# Matching a Small Greasy Helix Patch Edged with Charge: A Minibinder for a DNA-Repair Methyltransferase

How does a small protein grip a surface that is greasy in the middle and charged around the edge? The target is a bacterial methylated-DNA--protein-cysteine methyltransferase, an enzyme that repairs alkylated DNA by transferring the alkyl group to one of its own cysteines. The binder is a 71-residue minibinder. Every structure and every outcome described here is computed, and none has been measured.

Target sequence: MQTHYCYTQSPVGELMLVGDANGLKYITFQDGPEPLFPENDWRKDAAHFVNAIVQLKEYFAGQRSRFALRLQPEGTDFQLRVLEAVARIPYGQTASYTDIARLLKNPRAVRAVGSANRKNPLPIVVPCHRVIGSDGRLAGFVGGLERKEWLLELECQRANKSTSAASSADTAQQAREEAAATAV

Starting binder sequence: MDLEELFEEFRDEMFEDYPELKRLYELAQDSGKYSLAYARTRDEDEGIDRLYVAVFDRDDDVVEIFEEEVR

Co-folded model of the target and the binder:
């Protein structure tokens, strides 16, 4: 199976996308603490990712709340179950690590849930940024806490659009402008 | 429907809306300097489909993405 990769710009910096015909395997914050480098047998092929690229564009513009992409994350059975539970957290909402452990019917696994969440190979699309501490504090995020905070802020502003269409548009414009200023 | 067939159906409208897309399309056809790929998405909240045309250069980097409402 041929592995493809590409890079795309975003308000949270350059993203690397990796996948094959079976689906998306990695999204990596290339300006973050753990950039990924292509293997020798990977092919740079942005056209392979046009669906992911456009959906990410819509998400960052505040126009998309759910992704419709084929995903093929690799991991242990426990890690994959955590990602599946995390994927169910609605846009603009959060859950605690304890909430996730309870959804897995393993309430003693809170620390392990946190570890699996921080090792999420598909951030943004599998919304690990929506998992926070029970006290509301932000914990580790694969792209760093600044990016986690940015993503939560974007979703919060979009979730409040019912207050005023004009006000919501102004807020979304400000968020995009601030992100663009920091993404250079 | 094939995404390329969908693009052909909306091509004239998109070229009118985006003269730069027309220019990039012609360069892709004539010189191979650019390549195009297509996506179709559905807006979950509004029930609106959008057709996207993504333009890539020879280094396989995104040059620009154009969108058109198709439903």

On the target, A46, A47, V50, I53 and V54 offer small hydrophobic side chains along helical surface. Around them sit polar and charged groups: K44 and D45 in a loop, and N51, K57 and E58 on helices. A binder must cover the greasy part without stranding charges at the rim.

In the starting model, strand 1 of the binder places A37 against A47, A39 against V50 and N51, and T41 against E58, with a hydrogen bond to E58. Strand 2 adds Y52, which contacts V54 and E58 and hydrogen-bonds to E58, and F56, which covers A46 and A47. In the binder's loops, E44 pairs with R66 and D61 with K44, while D60 reaches the backbone of D45 and A46 although its charge matches that of D45. I65, on strand 3, rests against V54. This design is the first current lead.

## 1. F to V at position 56

The substitution is F to V at position 56 of the binder, on strand 2, where the aromatic ring covers the target's A46 and A47. Compared with the current lead, it is predicted to produce tighter binding, so V56 is carried forward. V56 itself has no steady contact with the target, but the backbone of binder residue D60 gains a hydrogen bond with the backbone of A46. The contacts lost at position 56 do not explain the gain.

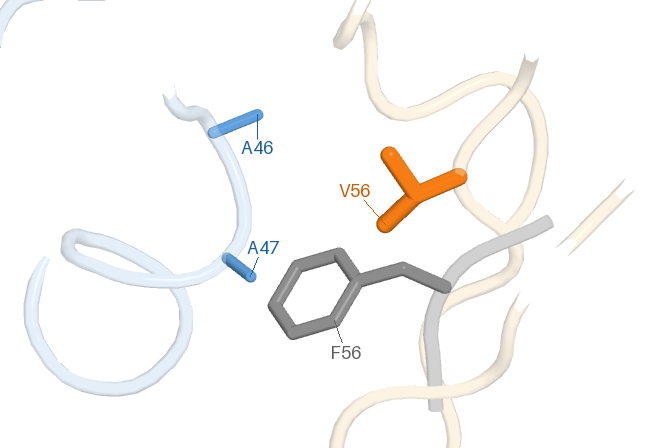
F to V at position 56, with the old side chain in gray, the new one in orange and the target's A46 and A47 in blue. Dashes in these pictures mark polar contacts in a single prediction; the text follows the consensus of the predictions, so the two can differ.

## 2. R to Y at position 42

Next comes R to Y at position 42, on strand 1. The arginine only grazes the target's R64. Against the current lead, the variant is predicted to lose on affinity, and R42 stays. Y42 finds no steady partner, and nearby E44 of the binder loses its hydrogen bonds to S65 and to the backbone of R66. Losing those polar contacts may account for the result.

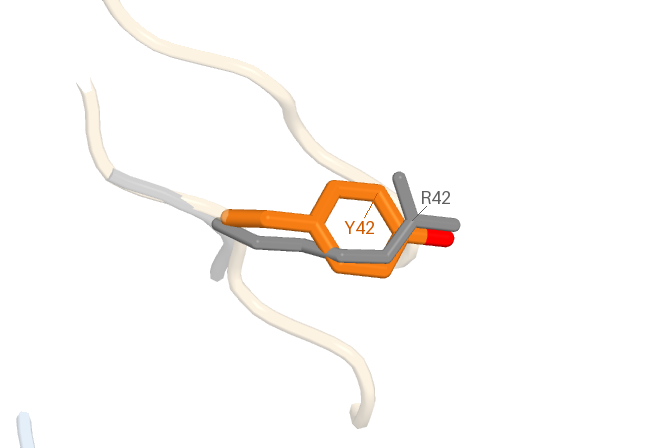
R to Y at position 42, with the old binder laid onto the new pose; no target residue is close enough to be drawn.

## 3. A to I at position 39

This trial makes the substitution A to I at position 39, in the middle of strand 1, where the small alanine sits against the target's V50 and N51. It probably impairs binding badly, according to the prediction, and A39 is kept. The model does not place the variant reliably, so its contacts cannot be read. A likely reason is size: the branched isoleucine may be too bulky for the space alanine fills.

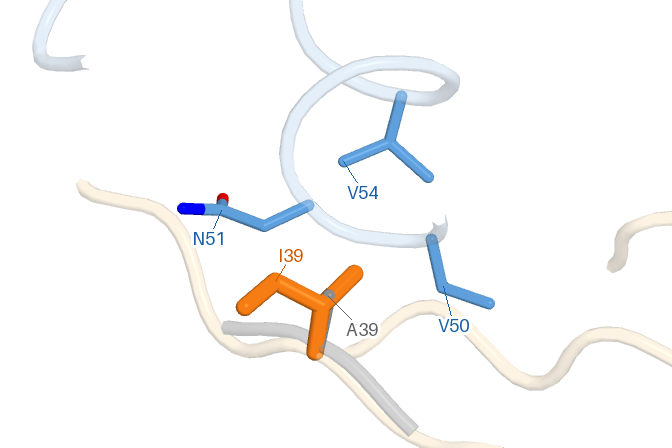
A to I at position 39, laid onto the earlier design's pose near the target's V50, N51 and V54.

## 4. T to V at position 41

T to V at position 41 changes a strand 1 residue that touches the target's E58 and hydrogen-bonds to it. Once it is introduced, the binder becomes a weaker one by prediction, and T41 remains in the current lead. V41 makes only light contact with N51, V54, Q55, E58 and R64. Valine is close to threonine in size but has no hydroxyl, so the lost hydrogen bond to E58 is the probable cause.

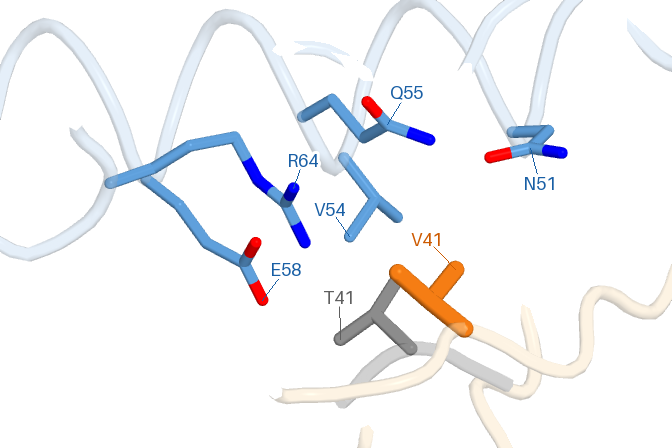
T to V at position 41, with the target's N51, V54, Q55, E58 and R64.

## 5. A to L at position 39

Position 39 is tried again, this time with A to L. The alanine still lies against V50 and N51 of the target. Compared with the current lead, the substitution is predicted to produce much looser binding, and A39 stays. Again the predicted pose is too uncertain to yield contacts. Leucine, like isoleucine, is much larger than alanine, which fits the idea that space is tight here.

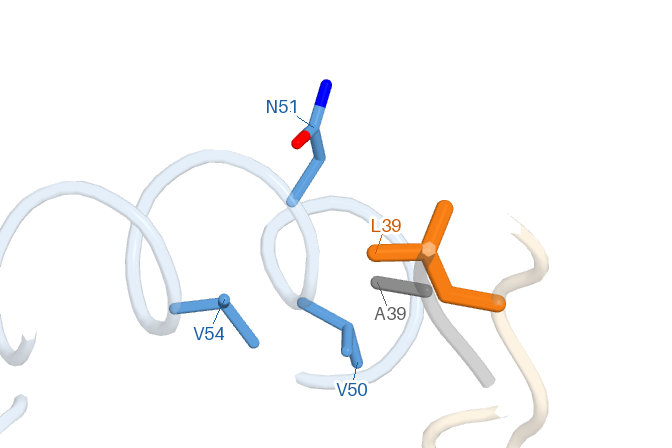
A to L at position 39, with the target's V50, N51 and V54.

## 6. A to Y at 39, I to V at 48, L to F at 51, V to L at 62

Four substitutions are made together: A to Y at position 39, I to V at 48, L to F at 51 and V to L at 62. A39 has its usual contacts with V50 and N51, I48 and L51 have no steady ones, and V62 lightly meets A46 and I53. Against the current lead, the combined variant is predicted to lose heavily on affinity, and none of the four is kept. No dependable interface is modelled. The bulk of tyrosine at position 39 may contribute, but the trial cannot separate the four changes.

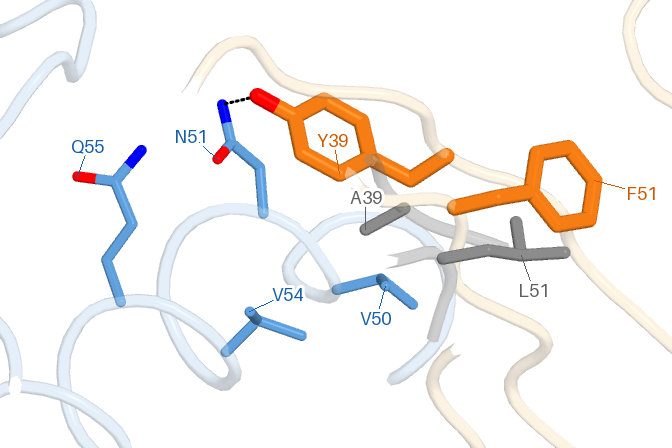
A to Y at position 39 and L to F at position 51, with the target's V50, N51, V54 and Q55.

## 7. R to F at position 50

R to F at position 50 replaces a charged strand 2 side chain that has no steady contact with the target in the current lead. The substitution probably impairs binding severely, the model suggests, and R50 is retained. The variant's pose is not trustworthy, and the arginine's lack of contacts leaves the size of the loss unexplained.

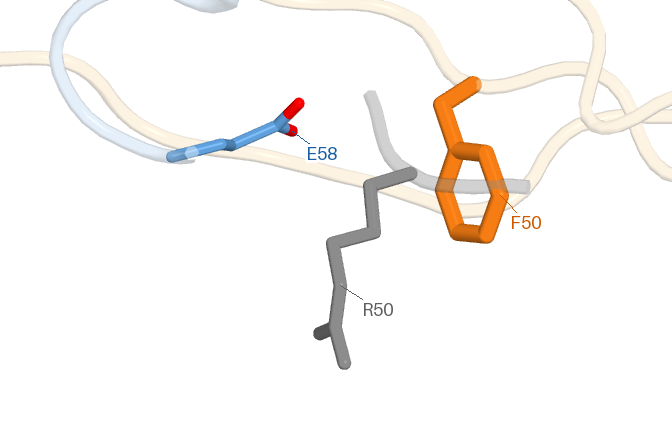
R to F at position 50, with the target's E58.

## 8. Y to K at 38, D to N at 45, I to K at 65

Here Y to K at position 38, D to N at 45 and I to K at 65 are combined. Y38 lightly touches the target's V50, D45 of the binder forms a salt bridge with R158, and I65 lies against V54 and K57. With all three introduced, the binder becomes a far weaker one by prediction, and the current lead is unchanged. No contacts can be read with confidence. One plausible contributor is lysine at position 65, which would bring a positive charge near the target's K57.

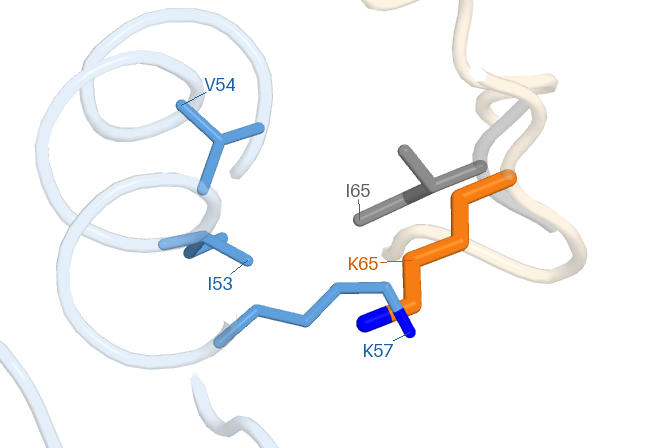
I to K at position 65, laid onto the earlier design's pose near the target's I53, V54 and K57.

## 9. D to E at 45, V to F at 56, D to S at 60

This trial joins D to E at position 45, V to F at 56 and D to S at 60. D45 pairs with the target's R158, and V56 has no steady contact. D60 touches K44 and shares a backbone hydrogen bond with A46, with its charge close to the target's D45. Compared with the current lead, the trio is predicted to produce tighter binding, and all three are carried forward. F56 again covers A46 and A47, while S60 touches K44 and its side chain hydrogen-bonds to the backbone of A46. E45 only brushes S162. A37 now meets V50 and A39 meets V54, though A39 loses N51 and E44 loses its bonds to S65 and R66. Removing the like charge at position 60 may help, but credit cannot be divided.

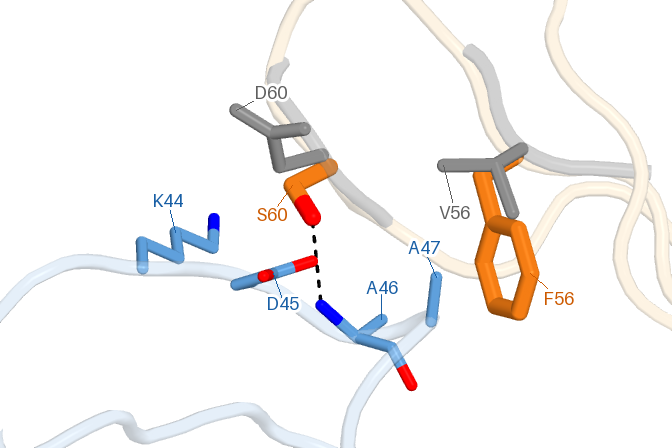
D to S at position 60 and V to F at position 56, with the target's K44, D45, A46 and A47.

## 10. F to Y at position 56

F to Y at position 56 keeps the aromatic ring that covers A46 and A47 but adds a hydroxyl. Against the current lead, the variant is predicted to lose on affinity by a wide margin, so F56 stays. Y56 keeps A47 but not A46. Elsewhere A54 gains V50 and I65 gains V54, while A39 loses V54. The added polar group may suit the alanine patch poorly.

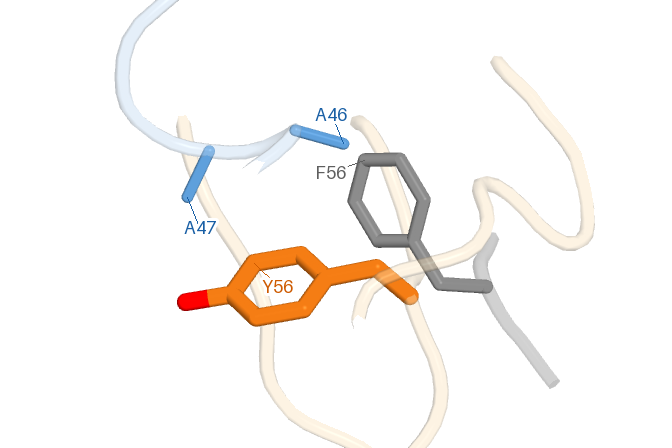
F to Y at position 56, with the target's A46 and A47.

## 11. A to P at 39, E to D at 45, S to D at 60

A to P at position 39 is combined with E to D at 45 and S to D at 60. A39 rests on the target's V54, E45 lightly meets S162, and S60 touches K44 and bonds to the backbone of A46. Together the changes probably impair binding greatly, by the model's estimate, and the current lead holds. The interface is not confidently resolved. Proline generally fits poorly within a β-strand, which may matter here, though the other two changes could also contribute.

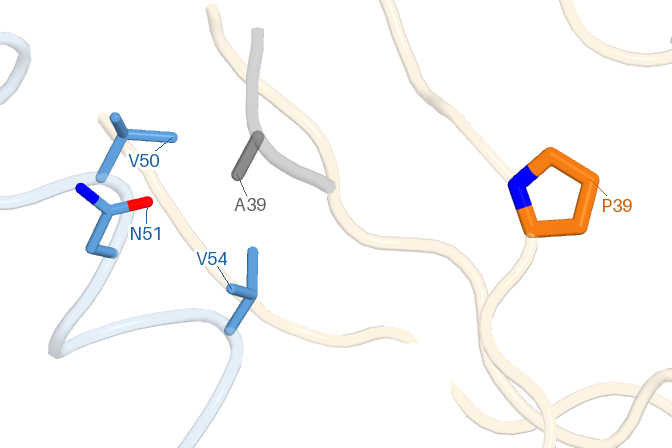
A to P at position 39, laid onto the earlier design's pose near the target's V50, N51 and V54.

## 12. Y to N at position 18

Y to N at position 18 alters a binder loop residue with no steady contact with the target. Once it is introduced, the binder is predicted to be neither a tighter nor a weaker one, and Y18 is kept. N18 also makes no steady contact, consistent with a position outside the interface.

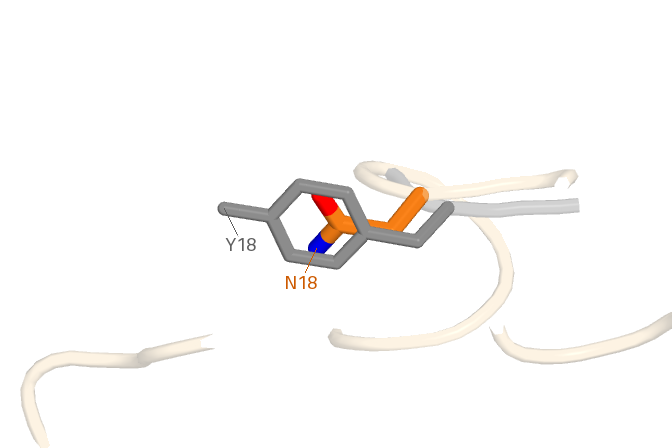
Y to N at position 18; no target residue is close enough to be drawn.

## 13. A to L at position 54

A to L at position 54 enlarges a strand 2 side chain that just reaches the target's V50. Compared with the current lead, it is predicted to produce tighter binding, and L54 is carried forward. The leucine lies against V50, I53 and V54, and F56 also gains V50, though A37 loses its firm contact there. The likely reason is the greater hydrophobic contact.

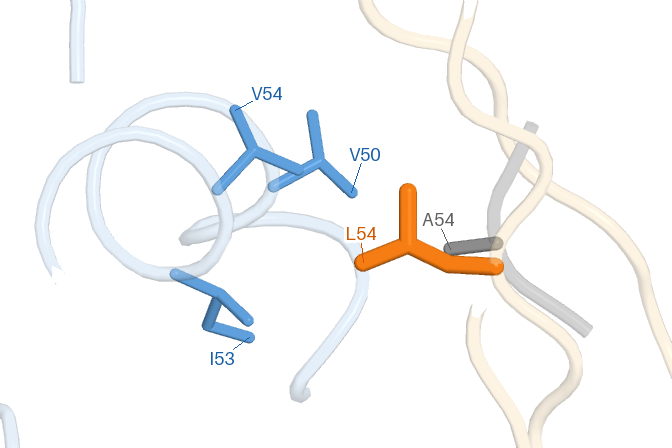
A to L at position 54, with the target's V50, I53 and V54.

## 14. I to Q at position 65

I to Q at position 65 changes a strand 3 residue that lies against the target's K57. Against the current lead, the variant is predicted to lose on affinity by a large margin, and I65 remains. Q65 still touches K57, and E45 even gains a salt bridge with R158, so the contacts alone do not explain the drop. The loss of a greasy side chain is a possible reason.

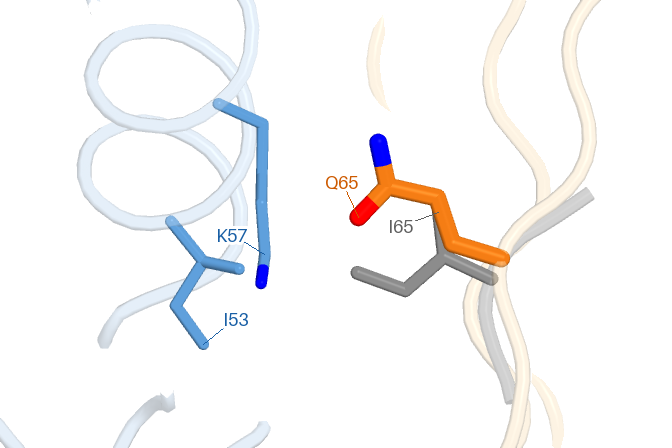
I to Q at position 65, with the target's I53 and K57.

## 15. A to M at 37, A to L at 39, F to N at 56, I to Q at 65

Four substitutions are combined: A to M at position 37, A to L at 39, F to N at 56 and I to Q at 65. A37 slightly touches V50, A39 meets V54, F56 covers A46, A47 and V50, and I65 meets K57. The set probably impairs binding strongly, the prediction indicates, and none is kept. The modelled pose is unreliable. L39 and Q65 each fared much worse alone in earlier leads, so either may contribute here.

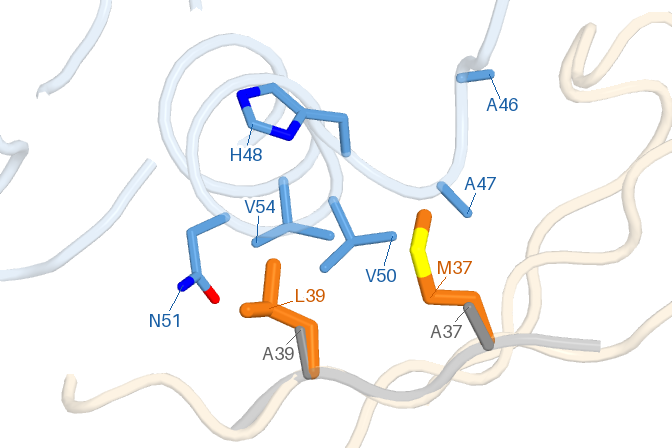
A to L at position 39 and A to M at position 37, laid onto the earlier design's pose near the target's A46, A47, H48, V50, N51 and V54.

## 16. R to N at 50, Y to K at 52, E to D at 67

R to N at position 50, Y to K at 52 and E to D at 67 are made together. R50 lightly touches the target's E58, Y52 contacts V54 and E58 and hydrogen-bonds to E58, and E67 grazes K57. Once they are introduced, the binder becomes a much weaker one by prediction, and the current lead stands. No secure contacts emerge. Loss of the aromatic ring at position 52 is one possible cause among three changes.

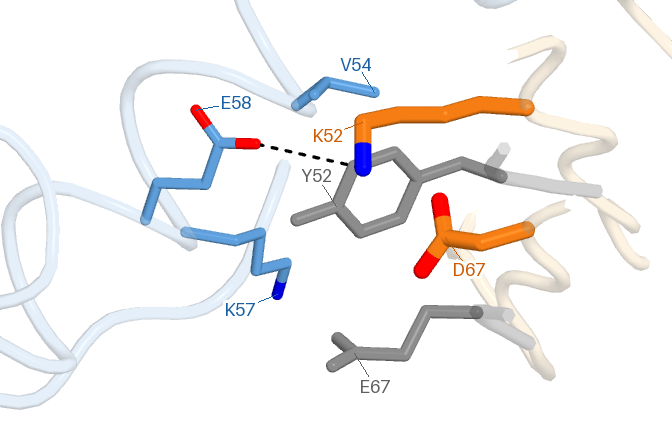
Y to K at position 52 and E to D at position 67, with the target's V54, K57 and E58.

## 17. S to T at 31, E to D at 64, E to V at 67, E to I at 68

This trial combines S to T at position 31, on helix 2, with E to D at 64, E to V at 67 and E to I at 68, all on strand 3. Only E67 comes near the target, lightly touching K57. Compared with the current lead, the set is predicted to produce tighter binding, and all four are carried forward. None of the new residues makes a steady contact, but R50 gains a salt bridge with the target's E58. That pairing may help, though no single substitution can be credited.

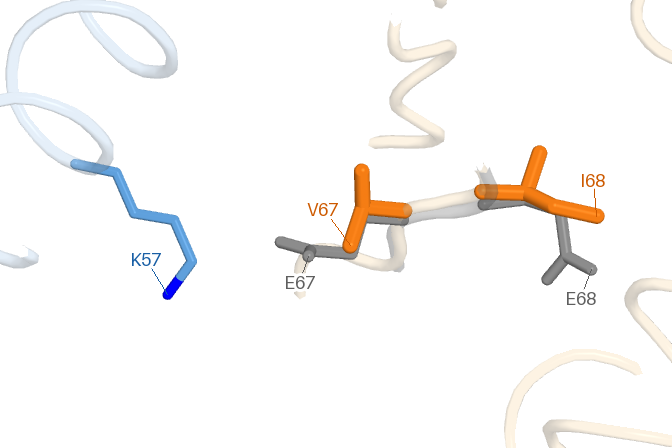
E to V at position 67 and E to I at position 68, with the target's K57.

## 18. A to S at 39, Y to R at 52, D to G at 59

A to S at position 39, Y to R at 52 and D to G at 59 are combined. A39 meets V54, Y52 contacts V54 and E58 and hydrogen-bonds to E58, and the backbone of D59 hydrogen-bonds to K44. Against the current lead, the variant is predicted to lose badly on affinity, and all three original residues stay. The model gives no firm interface. Arginine at position 52 removes the aromatic ring, a plausible but unisolated cause.

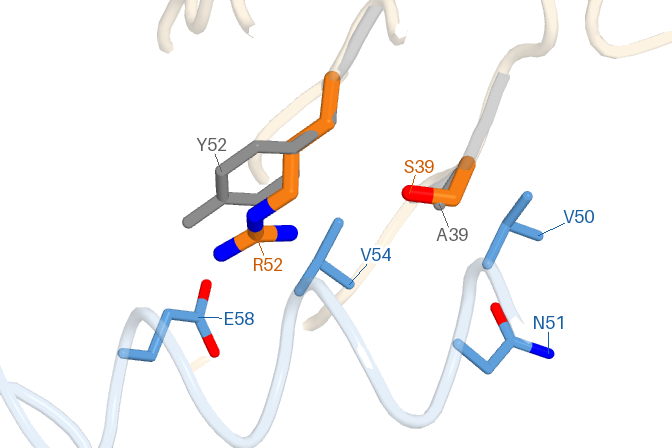
Y to R at position 52 and A to S at position 39, laid onto the earlier design's pose near the target's V50, N51, V54 and E58.

## The final design

The overall best is the lead set in trial 17, which is predicted to bind far better than the starting design. It differs from the start by S31T, D45E, A54L, D60S, E64D, E67V and E68I; position 56 is phenylalanine again.

Final binder sequence: MDLEELFEEFRDEMFEDYPELKRLYELAQDTGKYSLAYARTRDEEEGIDRLYVLVFDRDSDVVDIFVIEVR

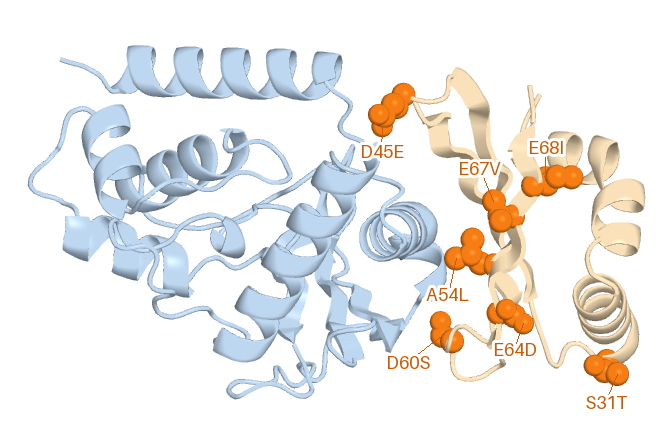
The whole final complex, with the target in pale blue, the binder in pale orange and the side chains that differ from the start as orange spheres.

## What this target wants from a binder

The predictions favor a greasy center with a polar, charge-matched rim. At position 54, leucine is the clearest gain, reaching V50, I53 and V54. At position 56, the final design uses phenylalanine against A46, A47 and V50, and tyrosine is much worse. Yet valine did better than phenylalanine in the starting design, so the preference depends on the surrounding sequence. Position 65 favors isoleucine: glutamine alone is far worse, and lysine failed in company.

Position 39 favors alanine. Isoleucine and leucine each fail alone, which argues against bulk, while tyrosine, proline and serine were tried only alongside other changes.

Around E58, the model favors threonine at position 41, where valine is worse, and tyrosine at 52, though its replacements were never tested alone. Arginine at position 50 pairs with E58 in the final model, and phenylalanine there is far worse. Near K44 and A46, the final design uses the backbone of D59, serine at 60 and the acid D61, but serine's benefit was not separated from its companions, and D61 was never varied.

What to avoid, then, is bulk at position 39, a hydroxyl on the ring at 56, and polar replacements at 65. Position 18, away from the interface, appears tolerant of the one change tried.